# Shaping a minibinder against thymidylate kinase

We began with an 84-residue minibinder whose three helices lay against a thymidylate kinase from the spotted fever group. Every structure and change in binding described here was computed, and none was measured at the bench.

The target: MNSTNRVKRGRFITLEGVDGSGKSTQCRILKEYLISRDIPVMSTREPGGTEIAEEMRSILVHRDLLPMSELLQVMAARYDHIVKKILPAIEAGYTVICDRFIDSTVVYQGLEIDSGMELVYSLHKKLMPSIMPDITFFIDIEPVLAMERVKVRNGSNYSSSNLRNNRFDIKDLDYYKKIHNGFRTLADKYLKRIKTIKVTALSTPTPTHKIITRYYQGLDLGYAKQI

The starting binder: MEDYEDLTLEDLDELMEEYAEEYAELYANYGGGHPDPEFLDDFKEELKDLAYKLYEAHKKGELSSEEFVIRFAVAMYVFWEDYI

Computed backbone of the complex, before any changes:
């Protein structure tokens, strides 16, 4: 008799990386993979995931905030998201796939604050319900490729004129390199939780997806017992 | 990038066919639906036209080898990501 765990808790999976790394595609493909195997799954994102957290995201995206204000806003959105959506889903046996979580905050907000990376982890530990990802996938792409993917997508039409622009904006690239190095540093520090998956310039999503599913299959998945 | 520094038109054609095959499998297995085959064929021809124009620009010296590979790689990625 196992009266303490009658519904097995779901897994908490996060994906991290610079914008343009293909995280959202991998989240979508992983969700469909889990659905095809009859595994209860919920996908979400940060900042956001609840009605109120999405409103907080809108401020973060459209307004200039001081670095500390930005950090605190992200943390407020995270608290709402964890309490209302992530933790209830995990306790109900759902695997949760979250596009960005604590590691994004450490890199994007923490690097803009003196000793901010340590501060972000301390705040998370002290303020959030006790939850950390079971596994985090860092989608590691070369910064120049990520930057160019975002620029072309935001420029809309996939025309030859958009793709023939010869200059890379060196200041934008320096920012992408800073963020990328931040994620690399975290991945090296937390090797048990963070799995780095290198994406090459011409690879499709499939090789990355296969690596992700191999790691996922290595977890205890109790959800598919009759299969 | 150096693994792709000397791409030929045949290499581009092979890469584009490999992408089309893998994305067709992704749509069939993990996508939200199946794209219209006629629309997909038109889209593949648009990508091919763009890739050839980038290759021609490179041959004319308007793009360095690195710039060409990056632009081609970005075109492949952005073009197909809209269908997943």

The binder's third helix ran along target E148, R149 and V152, with its far end reaching target T25. The first helix met the target loop from L202 to T204 and the helix bearing target I29 and Y33. The second touched target S160 and L163. Each round edited the running best, initially this design.

## Round 1: R71V and V74R

With R71V and V74R, predicted binding went down sharply. On the third helix, R71 had hydrogen-bonded to the backbone of target L163, while V74 nestled against target E148, R149 and V152. The variant could not be placed reliably. Arginine may have been too bulky at 74, but either edit could have been responsible, and both were dropped.

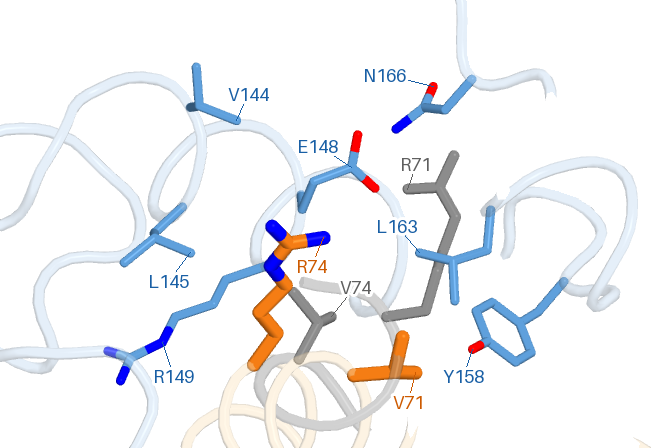
R71V and V74R near target E148, R149 and L163, with old side chains gray, new ones orange and target residues blue. Only one of the repeated predictions is pictured each time, with dashes for its possible hydrogen bonds; the text goes by what most predictions agree on, which may be fewer bonds.

## Round 2: L50A and V78L

L50A and V78L left predicted target engagement comparable to the running best. Alanine on the second helix gave up the contact with target L163, and leucine on the third kept target V152 but lost Y158. Binder W80 also replaced Y23 against target P205. These shifts seemed tolerable, but the starting design stayed.

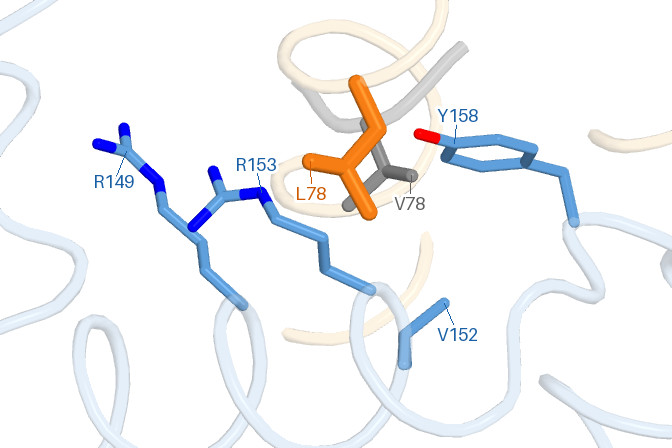
V78L beside target V152 and Y158.

## Round 3: E67A and Y77R

For the E67A and Y77R variant, expected binding was weaker than the running best's. On the third helix, E67 had rested against target F168, and Y77 against target R149. No trustworthy arrangement emerged, so repulsion between the new arginine and target R149 was only one possible cause. Neither edit was kept.

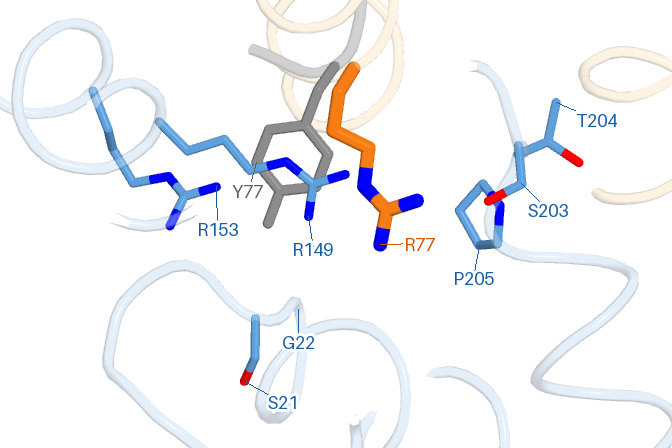
Y77R near target R149, R153 and P205.

## Round 4: V74I

On this prediction, V74I made binding weaker, and it was set aside. Isoleucine added just one carbon to the valine that had sat against target E148, R149 and V152, yet the binder's placement became uncertain. That suggested little spare room between the two helices.

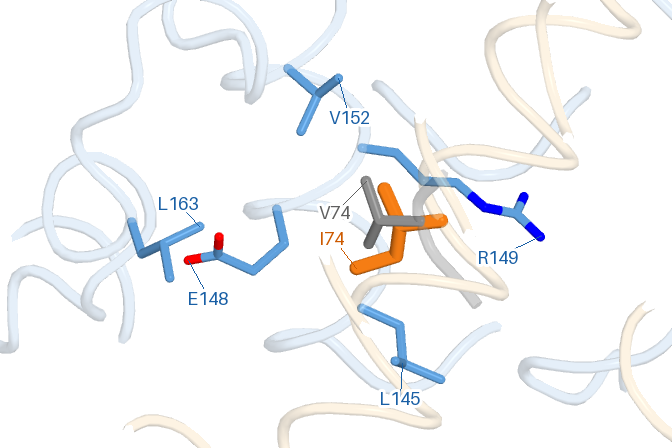
V74I facing target E148, R149 and V152.

## Round 5: R71K and V74A

With R71K and V74A, the modelled grip on the target was far tighter than before, and this became the running best. Where arginine had bonded to the backbone of target L163, lysine formed a salt bridge with target E148 and lay against target Y158 and N166. Alanine kept target E148 and R149 but released V152, and binder V78 now reached target R149.

A smaller residue may have let the helix settle while lysine supplied a complementary charge. Since the edits arrived together, the credit belonged to the pair.

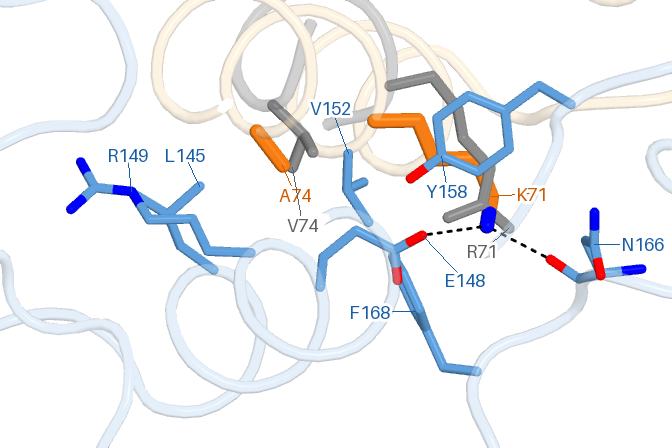
R71K and V74A among target E148, R149, Y158 and N166.

## Round 6: A74E

With A74E, predicted binding fell steeply. Alanine had fitted against target E148 and R149, whereas glutamate gave no dependable complex. It probably crowded the site, as the other large side chains may have done, and brought negative charge close to target E148. Alanine stayed.

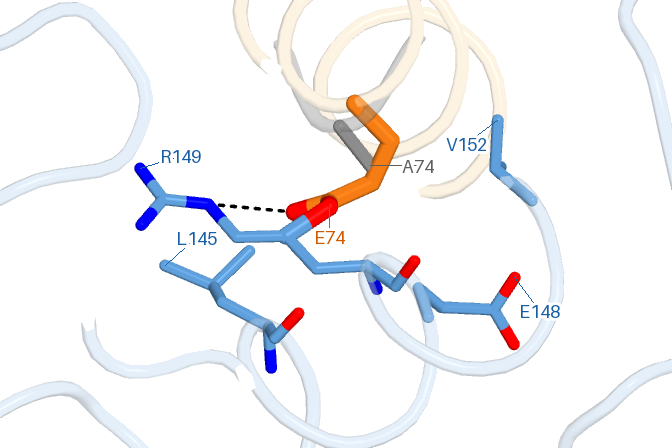
A74E facing target L145, E148 and R149.

## Round 7: S64E

The computed effect of S64E was target engagement much like that of the running best. Neither serine nor glutamate at this loop position made a lasting contact with the target, so the new charge apparently had nothing to act on. The edit was not adopted.

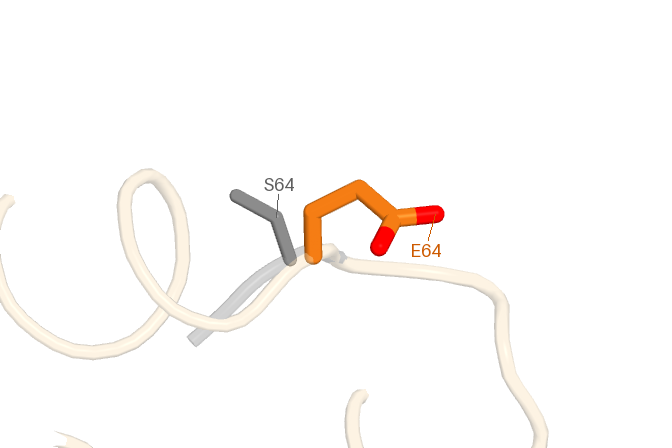
S64E, with no target residue near enough to show.

## Round 8: A73S

For the A73S variant, expected binding was stronger than the running best's, and it was carried forward. This third-helix alanine had simply touched target A201. Serine kept that contact and added a hydrogen bond to its backbone, plausibly because a hydroxyl offered a donor with little extra bulk. Elsewhere, binder Y4 gained hydrogen bonds to target E142 and the A201 backbone, and binder E22 gained one to the backbone of target T206.

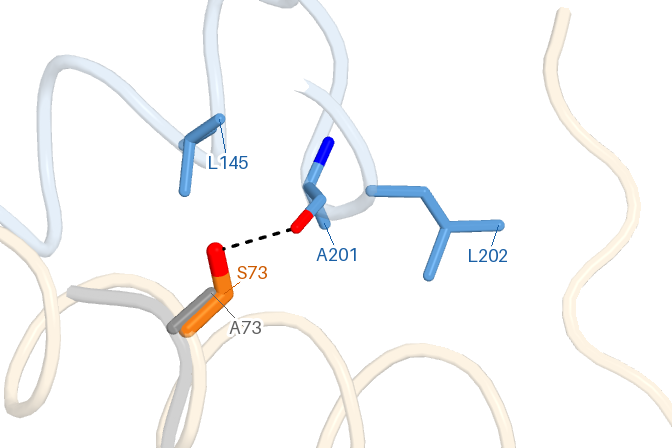
A73S beside target L145, A201 and L202.

## Round 9: E22S and E62P

On this prediction, E22S and E62P weakened binding, and both were discarded. On the first helix, E22 had hydrogen-bonded to target T204 and T206, but the shorter serine held only T206. In the loop, proline lost the bond between the E62 backbone and target R167. Either loss could have mattered.

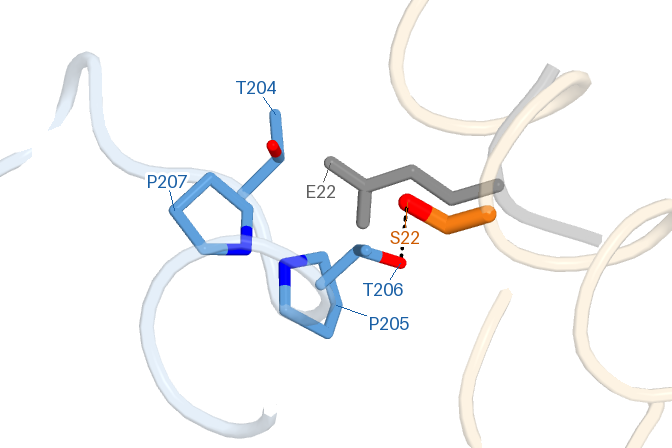
E22S near target T204 and T206.

## Round 10: Y19R and I84L

The Y19R and I84L variant's modelled grip was far looser than before, so the running best stood. On the first helix, Y19 had lain against target T204 and P205 and bonded to the S203 backbone. Arginine bonded to the backbone of target L202 instead, without replacing the ring's packing. At the binder's tail, leucine only grazed target R28, where I84 had made both close contact and a backbone hydrogen bond. The two effects could not be separated.

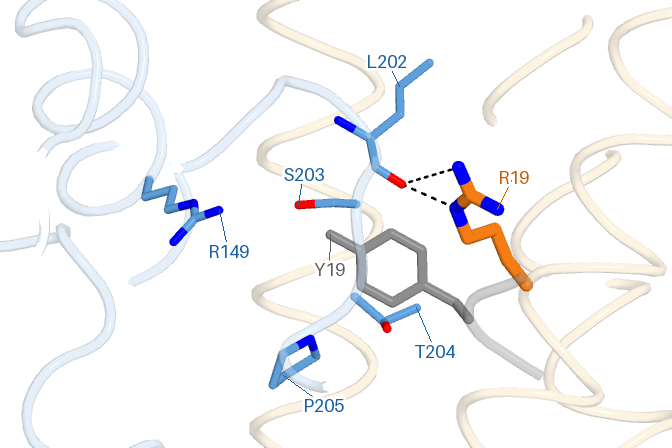
Y19R beside target L202, S203, T204 and P205.

## Round 11: E67A and E81D

With E67A and E81D, predicted binding dropped a long way, and neither was retained. By now E67 had a salt bridge with target R167, which alanine could not make. Farther along the third helix, aspartate kept E81's hydrogen bond to target T25 but switched its salt bridge from target R153 to R28. Binder Y4 and E22 also lost hydrogen bonding. The original charge pairs may have helped hold the helix in register.

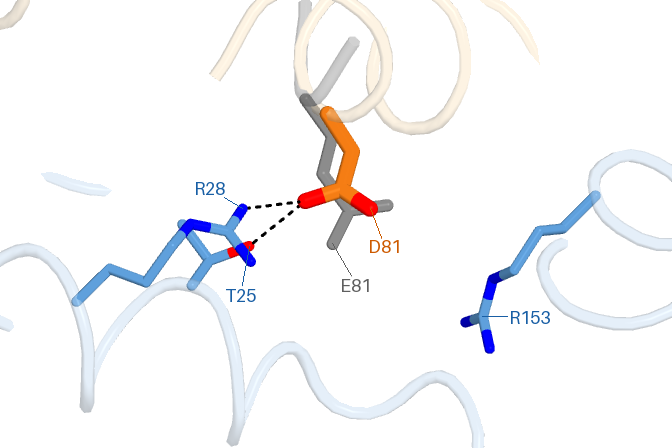
E81D among target T25, R28 and R153.

## Round 12: E18K and A75F

E18K and A75F improved predicted target engagement, giving a new running best. On the first helix, E18 had only brushed target T204, and lysine settled against it. On the third, A75 had scarcely reached target V152 and Y158, and phenylalanine now leaned on that tyrosine. Both larger side chains seemed to close gaps, though neither was tested alone.

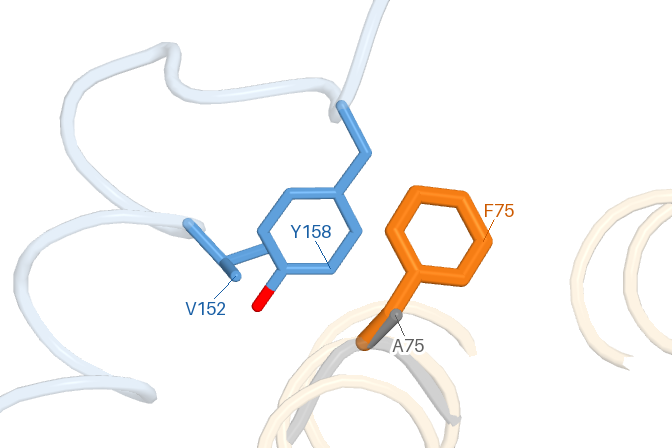
A75F beside target V152 and Y158.

## Round 13: Y77Q

For the Y77Q variant, expected binding was much weaker than the running best's. Tyrosine had spanned target R149 and P205, while glutamine reached only R149. Binder Y4 also lost its hydrogen bonds to target E142 and A201. A broad aromatic ring, well suited to lying against arginine and proline, probably braced these two parts of the site. Tyrosine stayed.

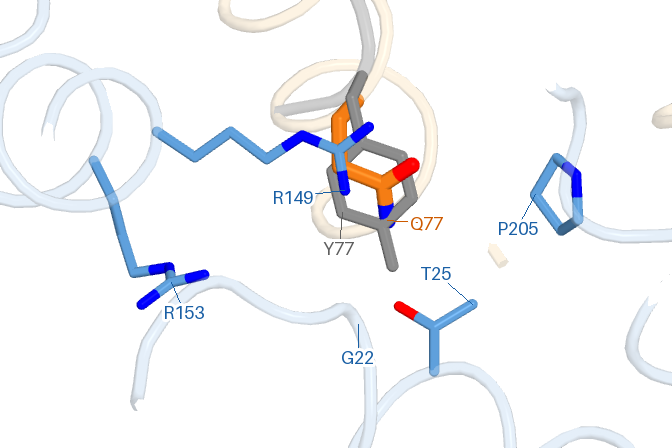
Y77Q near target R149 and P205.

## Round 14: E22V and V78P

On this prediction, E22V and V78P made binding far weaker, and no convincing placement remained. Valine could not supply E22's hydrogen bonds to target T204 and T206. Proline, lacking a backbone amide hydrogen, may have distorted the third helix where V78 had met target R149, V152 and R153. Both edits were dropped.

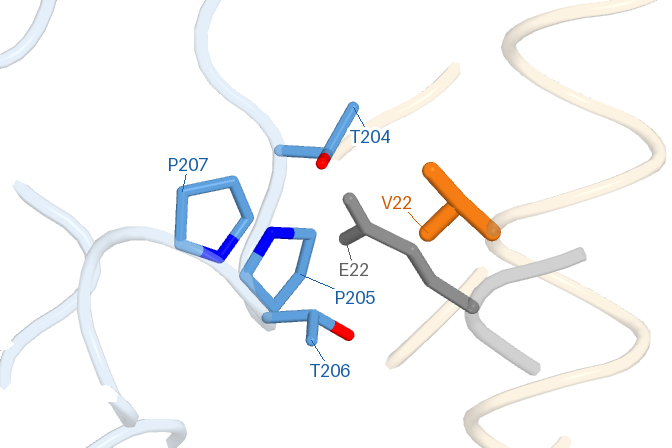
E22V beside target T204, P205 and T206.

## Round 15: Y30M

The Y30M variant's computed grip was looser than before, and it was passed over. This first-helix tyrosine had rested against target E32, Y33 and H209, hydrogen-bonding to the histidine. Methionine lay against target R28, I29 and E32 instead, and the salt bridge from binder E25 to target K210 disappeared. Flexible hydrophobic contact apparently could not replace the ring and its hydroxyl.

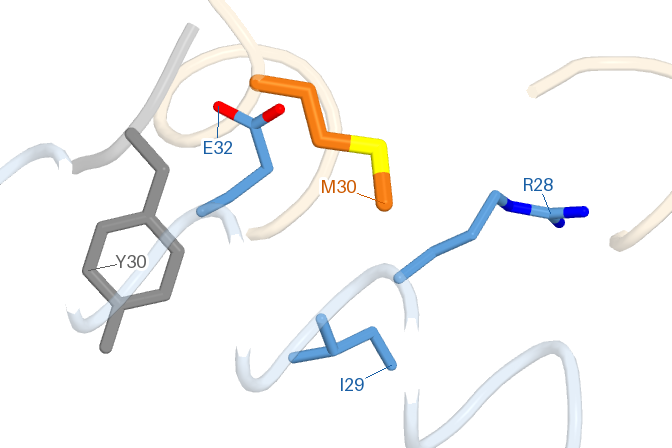
Y30M near target R28, I29 and E32, with the old binder overlaid on the new pose.

## Round 16: E22D and Y77Q

With E22D and Y77Q, predicted binding went down heavily, and the running best held. Aspartate preserved glutamate's contacts with target T204 and T206, while glutamine again lost target P205. Y77Q had been very costly alone and could account for the result, leaving aspartate's own effect unresolved.

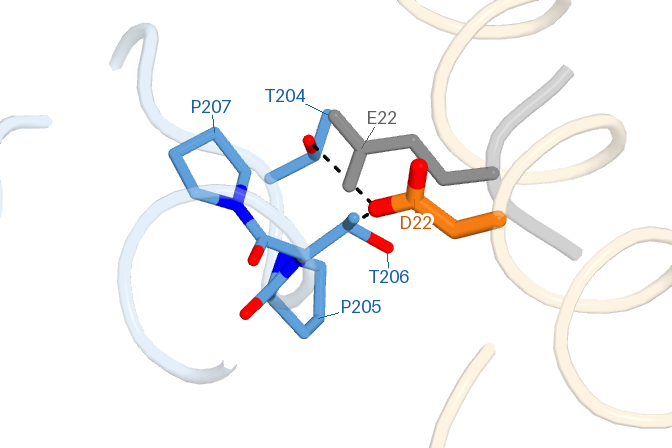
E22D next to target T204 and T206.

## Round 17: V78Y

V78Y greatly reduced predicted target engagement and was not kept. Tyrosine retained target V152 and R153 and reached S156 and Y158, but surrendered valine's contact with target R149. Binder Y4 and E22 lost hydrogen bonding too. The large ring may have nudged the binder out of its seat, so touching more of the target locally brought no benefit.

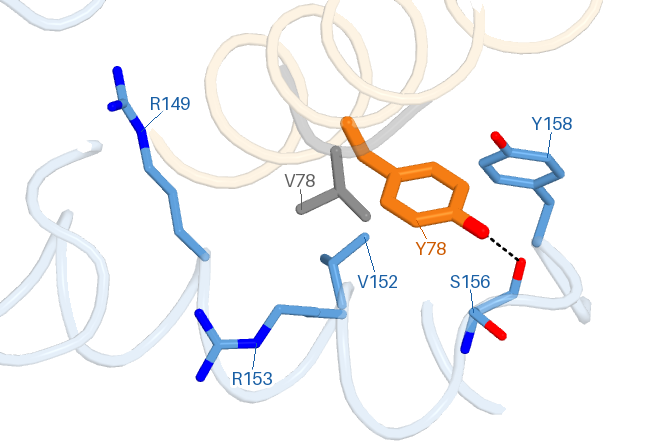
V78Y among target R149, V152, R153, S156 and Y158.

## Round 18: Y19K

For the Y19K variant, expected binding was far weaker than the running best's. Like arginine earlier, lysine bonded to the backbone of target L202 and abandoned tyrosine's contacts with target S203, T204 and P205. The binder shifted, and its Y4 lost hold of target E142 and A201. This suggested that tyrosine helped position the first helix, and it stayed.

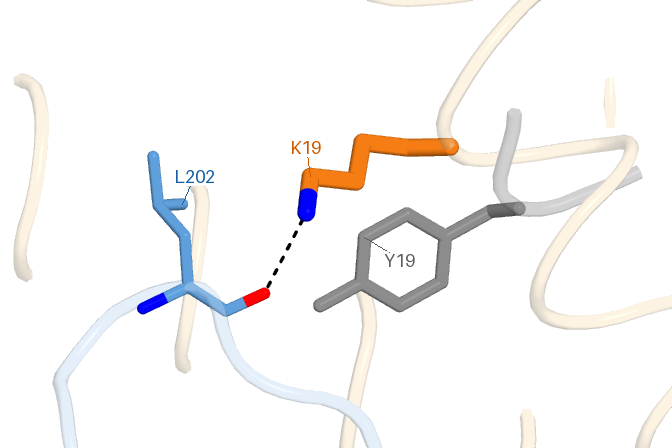
Y19K near target L202, with the old binder overlaid on the new pose.

## The design with E18K, R71K, A73S, V74A and A75F

The overall best was the design from round 12, which also carried the edits from rounds 5 and 8. Its interface was modelled with confidence, and its predicted binding was far better than at the start.

The final binder: MEDYEDLTLEDLDELMEKYAEEYAELYANYGGGHPDPEFLDDFKEELKDLAYKLYEAHKKGELSSEEFVIKFSAFMYVFWEDYI

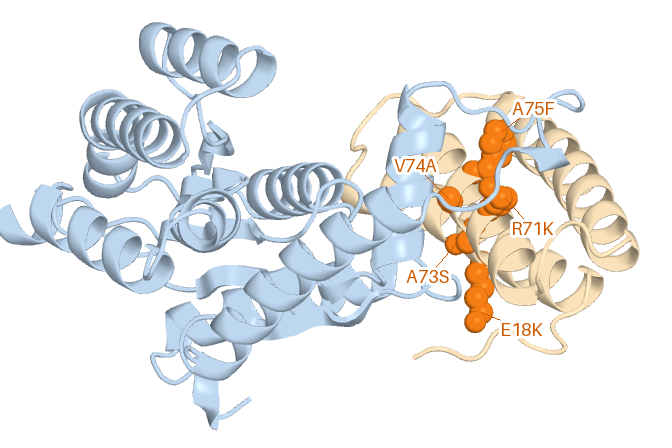
The whole final complex, with the target pale blue, the binder pale orange and side chains that differ from the start as orange spheres.

## What this target wanted from a binder

The predictions favored a closely fitted third helix. That meant a small alanine at 74 together with lysine at 71 to pair with target E148, and serine at 73 to bond to the backbone of target A201. They favored tyrosine at 77 across target R149 and P205, and a modest aliphatic residue at 78, where valine served and leucine seemed tolerated. The best design also kept hydrophobic I70 against target V144 and L145, and E81 paired with target R153.

On the first helix, the predictions favored tyrosines at 19 and 30, each combining packing with a hydrogen bond, and probably an acidic residue at 22 able to reach target T204 and T206. Lysine at 18 and phenylalanine at 75 helped as a pair. Binder Y4 often lost hydrogen bonds in poorer variants, making it a possible sign of how well the whole binder sat.

The predictions argued against anything larger than valine at 74, a bulky ring at 78, and flexible replacements for the tyrosines at 19, 30 and 77. Proline in the third helix and the removal or shortening of interface glutamates also looked risky, though that evidence came only from paired edits.